# Design review: a helical minibinder against an ANTAR domain-containing protein

The target is an ANTAR domain-containing protein from Nitrospirota, and the sequence used here may be only one domain of it. ANTAR domains are best known as RNA-binding modules in bacterial gene regulation. The binder is a 94-residue minibinder.

Target sequence: MKHELADEEKRMRKLRMVVDLTQAILLQADLTMREAFDLIKEARETALNLFPGKGDVFDLVYAPRFKRIISERFVIVGGRRDS

Starting binder sequence: SEEAARELKILQLLAGIPTAPSGVPGLTPEEAKARMKRAAEEFLREVDPEDVDPELLRKVREFRDEVSGMSLDEAKSRALSLVLLGFRKFAESD

Structure prediction before any mutation:
Amino acid sequence: MKHELADEEKRMRKLRMVVDLTQAILLQADLTMREAFDLIKEARETALNLFPGKGDVFDLVYAPRFKRIISERFVIVGGRRDS
Amino acid sequence: SEEAARELKILQLLAGIPTAPSGVPGLTPEEAKARMKRAAEEFLREVDPEDVDPELLRKVREFRDEVSGMSLDEAKSRALSLVLLGFRKFAESD
Repeated sequence: MKHELADEEKRMRKLRMVVDLTQAILLQADLTMREAFDLIKEARETALNLFPGKGDVFDLVYAPRFKRIISERFVIVGGRRDS
Repeated sequence: SEEAARELKILQLLAGIPTAPSGVPGLTPEEAKARMKRAAEEFLREVDPEDVDPELLRKVREFRDEVSGMSLDEAKSRALSLVLLGFRKFAESD
């Protein structure tokens, strides 16, 4: 029980590092839209390696943040709706 | 913890490679690639080779040596692929 909690805490720390660095790269690097989506996809796959079966949680909690950054940095056909 | 800080530093230095040209307007392709090369050199200088997955370490060394001969588009794609590999290896390091 303590061992499983410490292991889960380690996996959460790793996930936060990946998410934070993904955000930093999306904000700073000169990426094509395709490359930005590839980075988000890899971050999602990393999250699933750390927490199998929790893709729905990643999609609800973290993916909206990344997609908002995409909409702010890339022109989307049909106009922009928010930043 | 010291392990967490070391892991974060490694990932930050790795992420510095694709972001190295960021925030500097008007860079030529050669200047952008030189910044990415310098970031790769910094990664290799600052990390302990024993703390980095051998495949990732090899790929960063290859990027350092090859980036000058790449197009800027190829360099950007390869720099990002280093981060993608790093994330994968980081998740697997348990």

All structures and all verdicts on binding below are computed; nothing here has been measured in the laboratory.

The site is mostly helical, with a short loop at target residues Ala29 to Leu31. Its middle is greasy: target Met17, Val18, Leu21, Ile25 and Leu39 offer hydrophobic surface. Charge surrounds this, with basic Lys10, Arg13 and Lys14 towards one end and acidic Asp30, Glu35, Asp38 and Glu42 elsewhere.

The starting binder meets the site with its first and fourth helices. On helix 1, binder Leu8, Leu11, Ala15 and Thr19 run along the greasy strip, while Glu3 and Glu7 form salt bridges with target Lys10 and Arg13. On helix 4, Lys76 pairs with target Asp30, Leu80 and Leu84 cover Leu39, Phe87 and Phe90 sit against Val18, and Arg88 pairs with Glu42. Each mutant below is compared with the reference, meaning the best design so far, which at first is the starting binder.

1. The first mutant is L84R, on helix 4 of the binder. Its predicted effect on affinity is beneficial, by a plain margin, and it becomes the reference. Leu84 rests on target Leu39 and Glu42. Arg84 keeps both contacts and reaches Asp38 as well, while binder Glu7 loses its salt bridge with target Arg13. A likely reason for the gain is that a positive side chain suits a patch holding two acids better than a neutral one does.

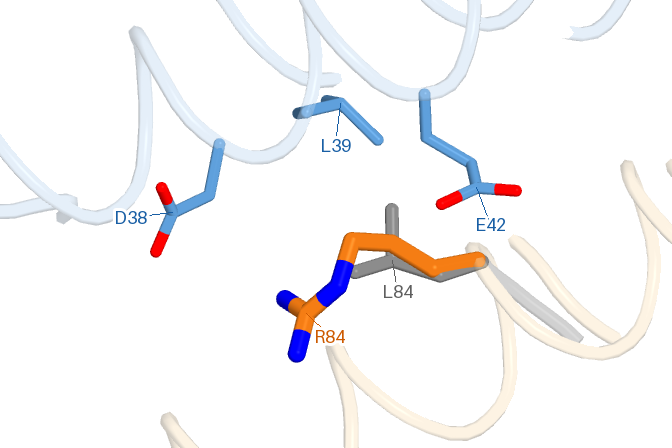
Close-up of L84R, with the old side chain in gray, the new one in orange, and target Asp38, Leu39 and Glu42 in blue. These views use one predicted model apiece and draw its polar contacts as dashes; some don't hold up in repeat predictions, and the text doesn't count them.

2. The next mutant is Q12N/R84L, which shortens a helix 1 side chain and puts leucine back at position 84. Predicted affinity is decreased relative to the reference, which stays as it was. Position 12 only grazes target Leu21 with either residue. Leu84 gives up Asp38 and keeps Leu39 and Glu42. Small gains appear elsewhere, with binder Ala15 reaching Leu21 and Phe87 reaching Ala43. The loss of positive charge beside the acids may explain the drop, though the two replacements are not separated.

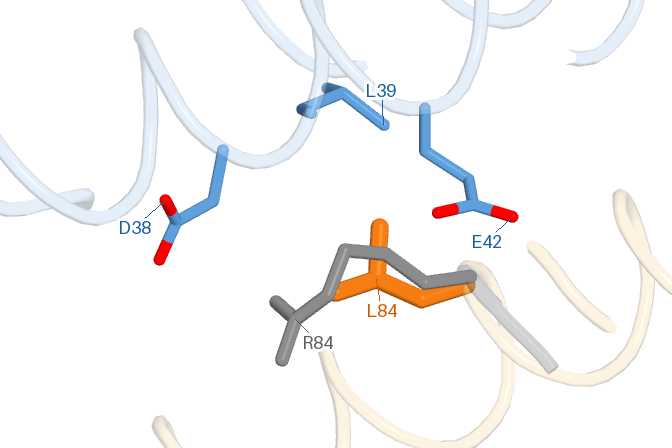
Close-up of R84L, with target Asp38, Leu39 and Glu42.

3. K76F replaces a lysine near the start of the interface on helix 4. The binder is now predicted to bind the target far less readily, and the reference is kept. Lys76 lies against target Asp30 and forms a salt bridge with it. For Phe76 the modelling gives no reliable placement, so its contacts cannot be described. The probable reason is simple: phenylalanine carries no charge and cannot pair with the aspartate.

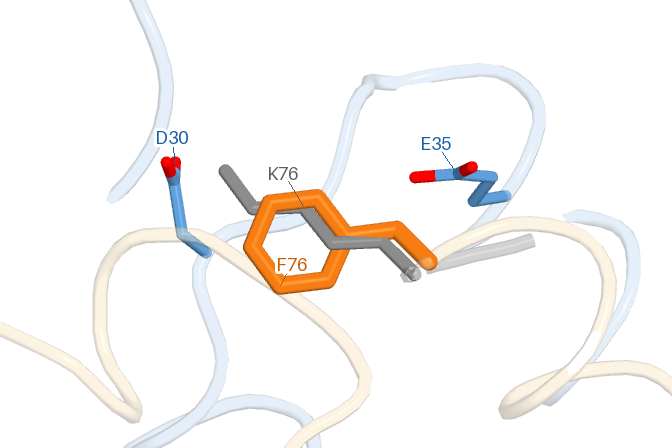
Close-up of K76F, laid onto the pose of the earlier design, with target Asp30 and Glu35.

4. P18I/F90L changes the end of helix 1 and the far part of helix 4 together. This mutant is annotated as affinity-enhancing by prediction, a plain gain, and both replacements are carried into the new reference. Pro18 only brushes target Ala29, whereas Ile18 settles against Ile25 and Leu31. Phe90 covers Lys14, Met17 and Val18; Leu90 covers only Lys14, with its backbone hydrogen-bonded to that residue. Binder Lys76 also gains a hydrogen bond to the backbone of Asp30. The added greasy contact at position 18 may help, but the pair was tested as one, so neither replacement can claim the gain.

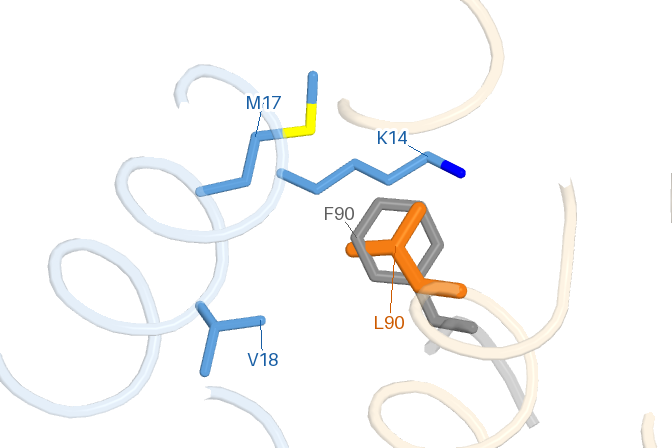
Close-up of F90L, with target Lys14, Met17 and Val18.

5. R38A falls on helix 2 of the binder. It probably makes no difference to binding, according to the prediction, and the reference is unchanged. Neither Arg38 nor Ala38 has a steady contact with the target. The one shift noted is that binder Glu7 no longer rests on target Met17. A neutral result is what one would expect from a side chain that takes no direct part in the interface.

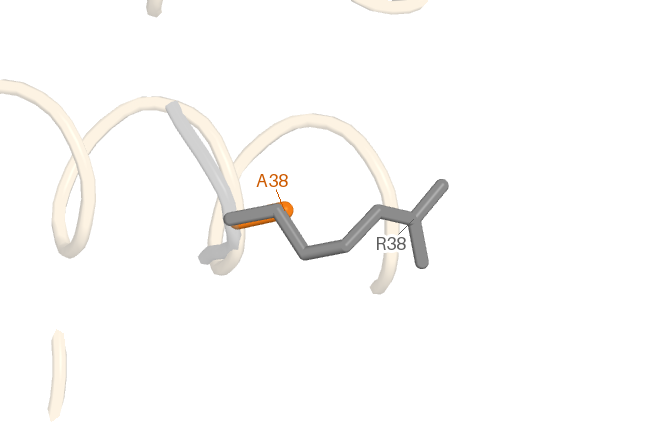
Close-up of R38A, where no target residue is close enough to be drawn.

6. T19Q lengthens a polar side chain near the end of helix 1. No effect on affinity is expected from the computation, and the reference stays. Thr19 leans on target Ala29. Gln19 leaves that contact and makes a hydrogen bond to target Gln28 instead, while binder Leu11 loses its contact with Leu21. One polar contact gained against two packing contacts lost may roughly balance out.

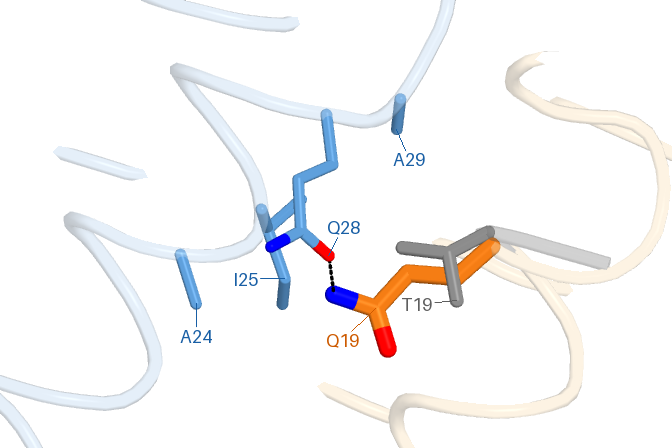
Close-up of T19Q, with target Ala24, Ile25, Gln28 and Ala29.

7. I18V/L90F trims position 18 and restores phenylalanine at position 90. Predicted affinity is decreased relative to the reference, which is retained. Val18 only grazes Ile25, Ala29 and Leu31, where Ile18 packs firmly on Ile25 and Leu31. Phe90 keeps the backbone hydrogen bond to target Lys14 and regains Met17 and Val18. Elsewhere, Arg84 gains a salt bridge with Glu42, but Lys76 loses its hydrogen bond to the Asp30 backbone and Phe87 loses Thr46. More contact at position 90 does not rescue the mutant, and the contacts alone do not show which replacement does the harm.

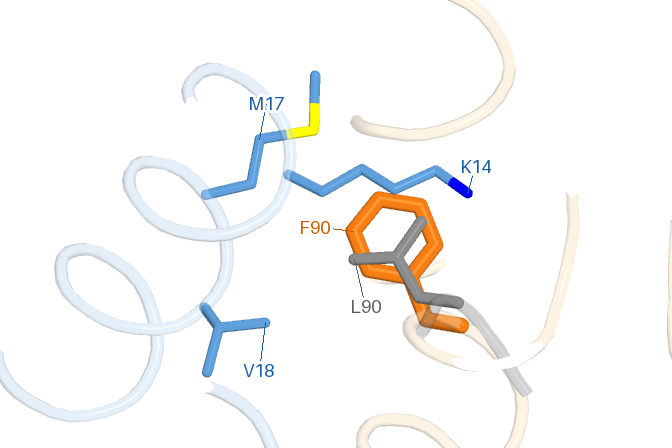
Close-up of L90F, with target Lys14, Met17 and Val18.

8. A15N puts a polar side chain in the middle of the helix 1 contact strip. The binder is predicted to bind the target as before, so the reference does not change. Ala15 touches target Leu21 and Ile25; Asn15 keeps Leu21 and loses Ile25. At the same time binder Arg84 forms a salt bridge with Glu42. That new charge pair may offset the lost greasy contact.

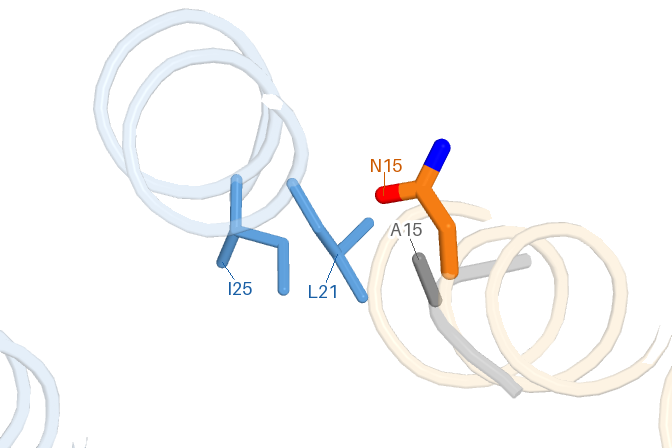
Close-up of A15N, with target Leu21 and Ile25.

9. L11F/I18V enlarges one helix 1 side chain and trims another. The mutant is annotated as affinity-preserving by prediction, and the reference remains. Leu11 packs on target Leu21, and Phe11 adds Met17. Val18 again makes only light contact, here with Ile25 and Ala29. Around them, binder Ala91 gains Thr46 and Asn49, while Thr19 loses Ala29, and two hydrogen bonds disappear: Lys76 to the Asp30 backbone and the Leu90 backbone to Lys14. With gains and losses this scattered, no single cause stands out.

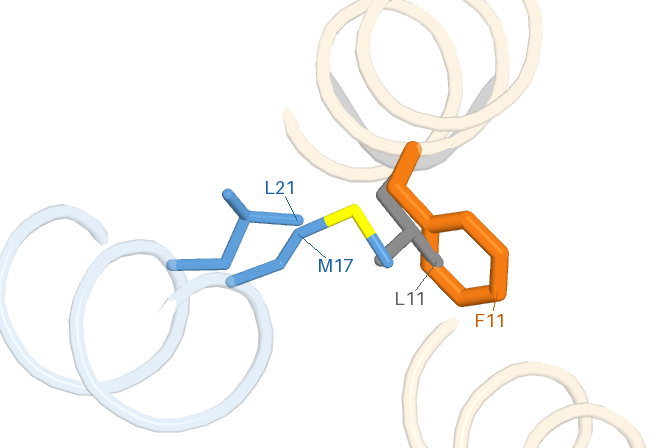
Close-up of L11F, with target Met17 and Leu21.

10. F87I swaps an aromatic residue on helix 4 for a smaller, branched one. It probably makes no difference to predicted binding, and the reference is kept. Phe87 is the broadest contact on this helix, covering target Val18, Leu21, Leu39, Ala43 and Thr46. Ile87 holds on to Val18, Leu21 and Thr46. Arg84 meanwhile reaches Asp38 and pairs with Glu42. Isoleucine is still hydrophobic, which may be enough for this greasy pocket.

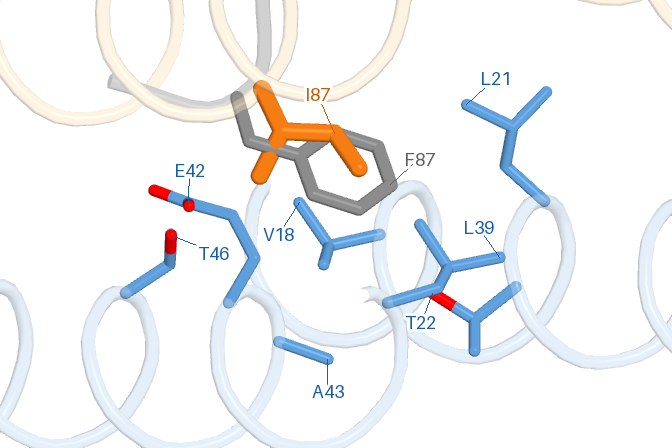
Close-up of F87I, with target Val18, Leu21, Thr22, Leu39, Glu42, Ala43 and Thr46.

11. L80Q/A91Q introduces two glutamines on helix 4. The predicted effect on affinity is detrimental, and the reference stands. Leu80 packs on target Glu35 and Leu39. Gln80 loses Leu39, stays on Glu35 and hydrogen-bonds to its backbone. Ala91 touches Leu50, while Gln91 moves to Thr46 and Asn49, with a hydrogen bond to Asn49. The new hydrogen bonds do not make up the difference. Polar glutamine is probably a poor partner for greasy Leu39, but the two replacements cannot be told apart.

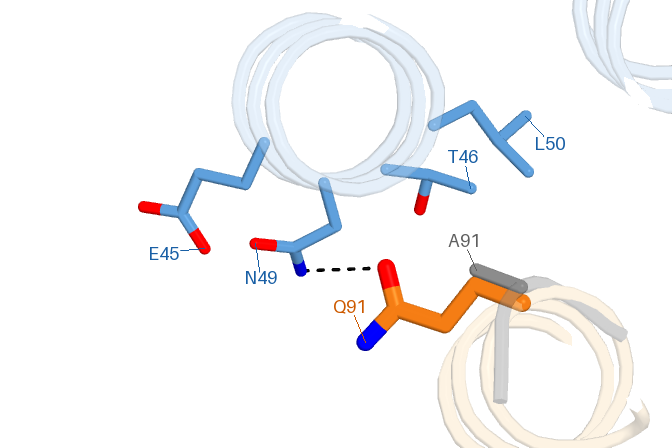
Close-up of A91Q, with target Glu45, Thr46, Asn49 and Leu50.

12. L8K/I18V places a charge on helix 1 and trims position 18. Predicted affinity is matched to the reference, which is unchanged. Lys8 rests on target Met17 just as Leu8 does, presumably through the greasy stretch of its chain. Val18 only skims Ile25 and Ala29, where Ile18 packs on Ile25 and Leu31. Binder Lys76 also loses its hydrogen bond to the Asp30 backbone.

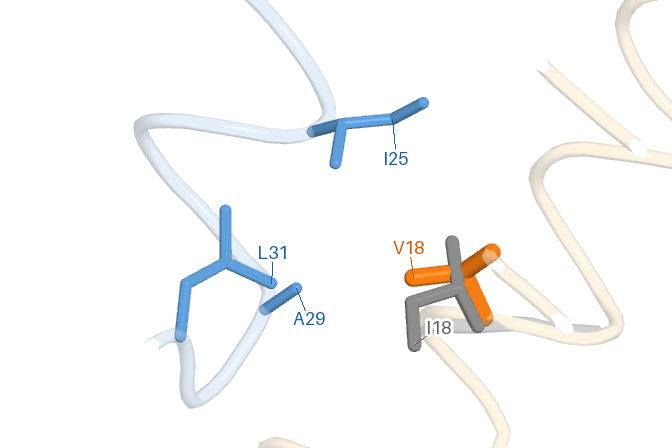
Close-up of I18V, with target Ile25, Ala29 and Leu31.

13. L8F/R88I alters one position on each contacting helix. The binder is predicted to bind the target as before, and the reference holds. Phe8 packs on target Met17, as Leu8 does. Arg88 forms a salt bridge with Glu42, and Ile88 has no steady contact at all. Losing that charge pair at no visible cost suggests it contributes little here, unless Phe8 compensates.

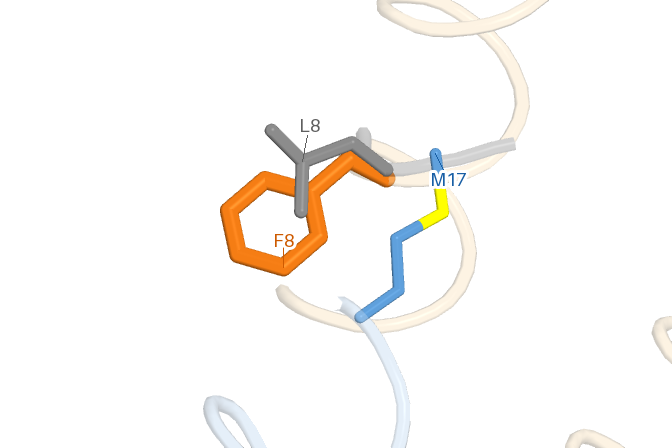
Close-up of L8F, with target Met17.

14. A15L fills out the small side chain in the middle of helix 1. The prediction marks it as affinity-preserving, and the reference is not replaced. Leu15 keeps target Leu21 and Ile25 and adds Ala24. Binder Lys76 loses its hydrogen bond to the Asp30 backbone. The extra greasy contact may simply be cancelled by that loss.

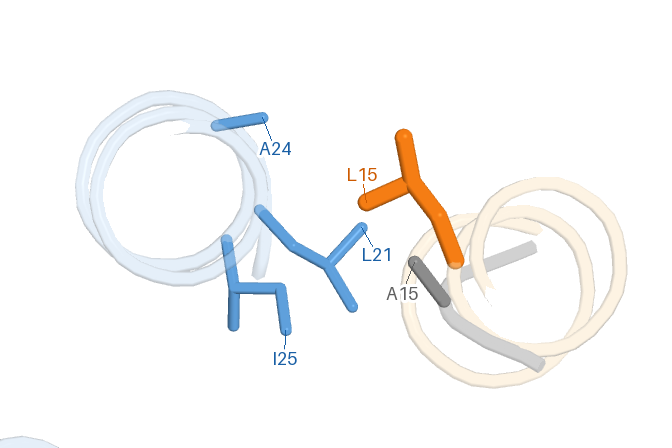
Close-up of A15L, with target Leu21, Ala24 and Ile25.

15. T19V exchanges a hydroxyl for a methyl group near the end of helix 1. It probably makes no difference to predicted binding, and the reference stays in place. Thr19 leans on target Ala29, while Val19 rests on Gln28. One modest contact replaces another, which fits a neutral result.

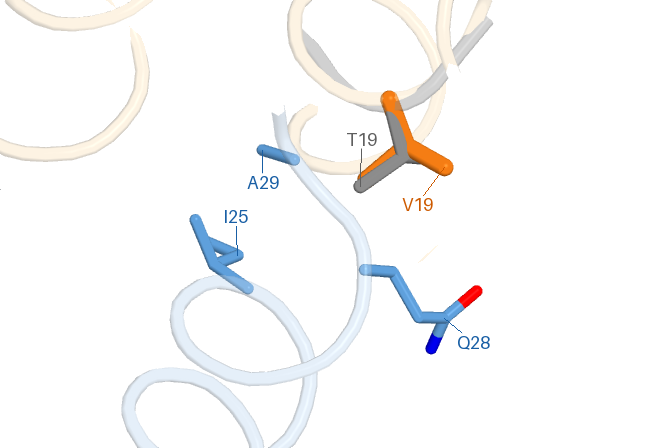
Close-up of T19V, with target Ile25, Gln28 and Ala29.

16. F87L tries another aliphatic side chain in place of Phe87. No effect on affinity is expected, by prediction, and the reference is retained. Phe87 covers Val18, Leu21, Leu39, Ala43 and Thr46 on the target, but Leu87 keeps only Val18. Binder Arg84 gains a salt bridge with Glu42, which may cover part of the loss. The contacts do not fully explain why so much packing can go without a penalty.

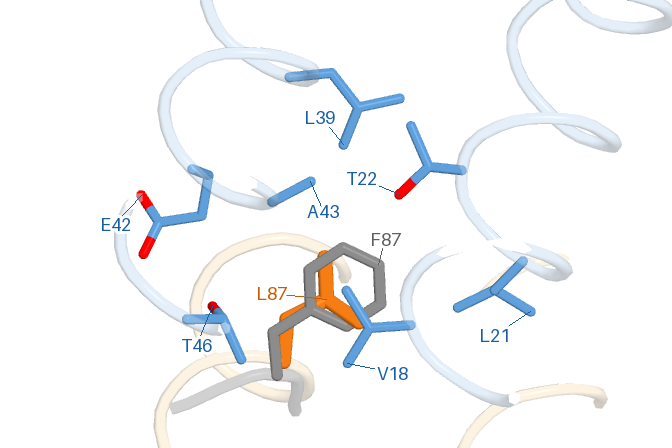
Close-up of F87L, with target Val18, Leu21, Thr22, Leu39, Glu42, Ala43 and Thr46.

17. R84I/R88M removes two positive charges from helix 4. Predicted affinity is matched to the reference, which carries on unchanged. Arg84 packs on target Glu42 in the reference, and so does Ile84. Arg88 has a salt bridge with Glu42, whereas Met88 just grazes Thr46. Charge near Glu42 therefore looks less essential than the first mutant suggests, and the contacts do not settle why.

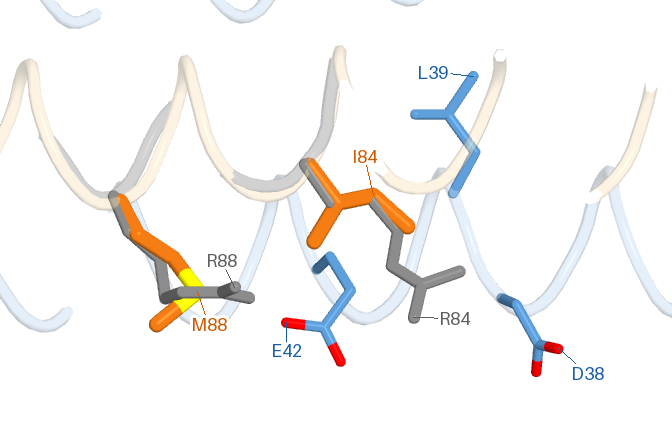
Close-up of R84I/R88M, with target Asp38, Leu39 and Glu42.

18. R88M takes away the charge at position 88 alone. The binder is predicted to bind the target as before, and the reference is kept. The salt bridge between Arg88 and target Glu42 disappears, Met88 finds no steady contact, and binder Thr19 loses Ala29. With nothing else changed by design, this suggests that the Arg88 charge pair adds little.

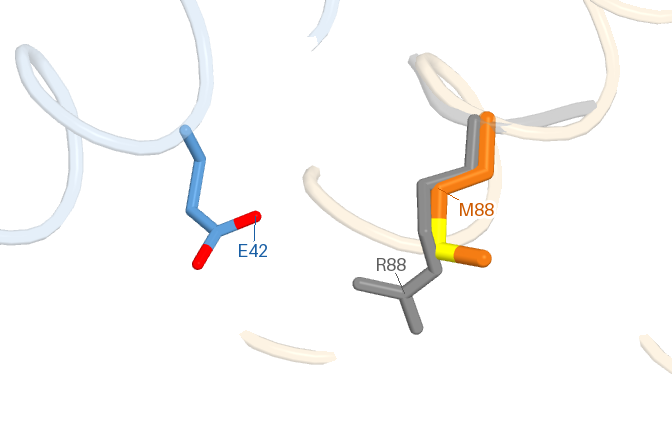
Close-up of R88M, with target Glu42.

The best design overall is the reference set by P18I/F90L on top of L84R. It is predicted to bind far better than the starting binder, from which it differs at those three positions.

Final binder sequence: SEEAARELKILQLLAGIITAPSGVPGLTPEEAKARMKRAAEEFLREVDPEDVDPELLRKVREFRDEVSGMSLDEAKSRALSLVRLGFRKLAESD

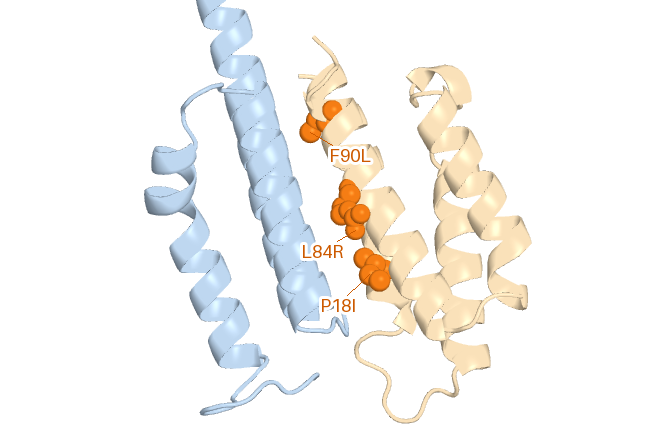
The whole final complex, with the target in pale blue, the binder in pale orange, and the side chains that differ from the start as orange spheres.

What does this target want from a binder? The predictions favor two helices laid along its greasy strip, with charge placed where the target can answer it.

The clearest demand is at binder position 76. A lysine there pairs with target Asp30, and the one uncharged aromatic tried in its place is costly. Keep the positive charge.

Position 84 favors arginine over leucine, next to target Asp38, Leu39 and Glu42. The preference is not absolute, since isoleucine, tested together with R88M, holds level. Position 88 is more forgiving still: its salt bridge with Glu42 can go without a predicted penalty.

On helix 1, position 18 is best filled by isoleucine, which packs on target Ile25 and Leu31. Valine loses that firm contact, yet two of the three mutants carrying it hold level. The third also restores Phe90 and falls behind, which casts some doubt on phenylalanine at position 90. Leucine is the safer choice there, though it was never tested alone.

Hydrophobic side chains suit position 87, against target Val18 and its neighbors, and phenylalanine, isoleucine and leucine all serve. Position 80 probably wants to stay greasy to cover target Leu39; glutamine there, paired with A91Q, is predicted to weaken binding. Position 8 needs only something that can lie on Met17, and positions 15 and 19 tolerate both polar and greasy replacements.

The salt bridge from binder Glu3 to target Lys10 persists in the final design but was never tested, so its value is open. Above all, avoid giving up the charge at position 76, and do not assume that more contacts mean better binding: several mutants here gain contacts with no predicted benefit.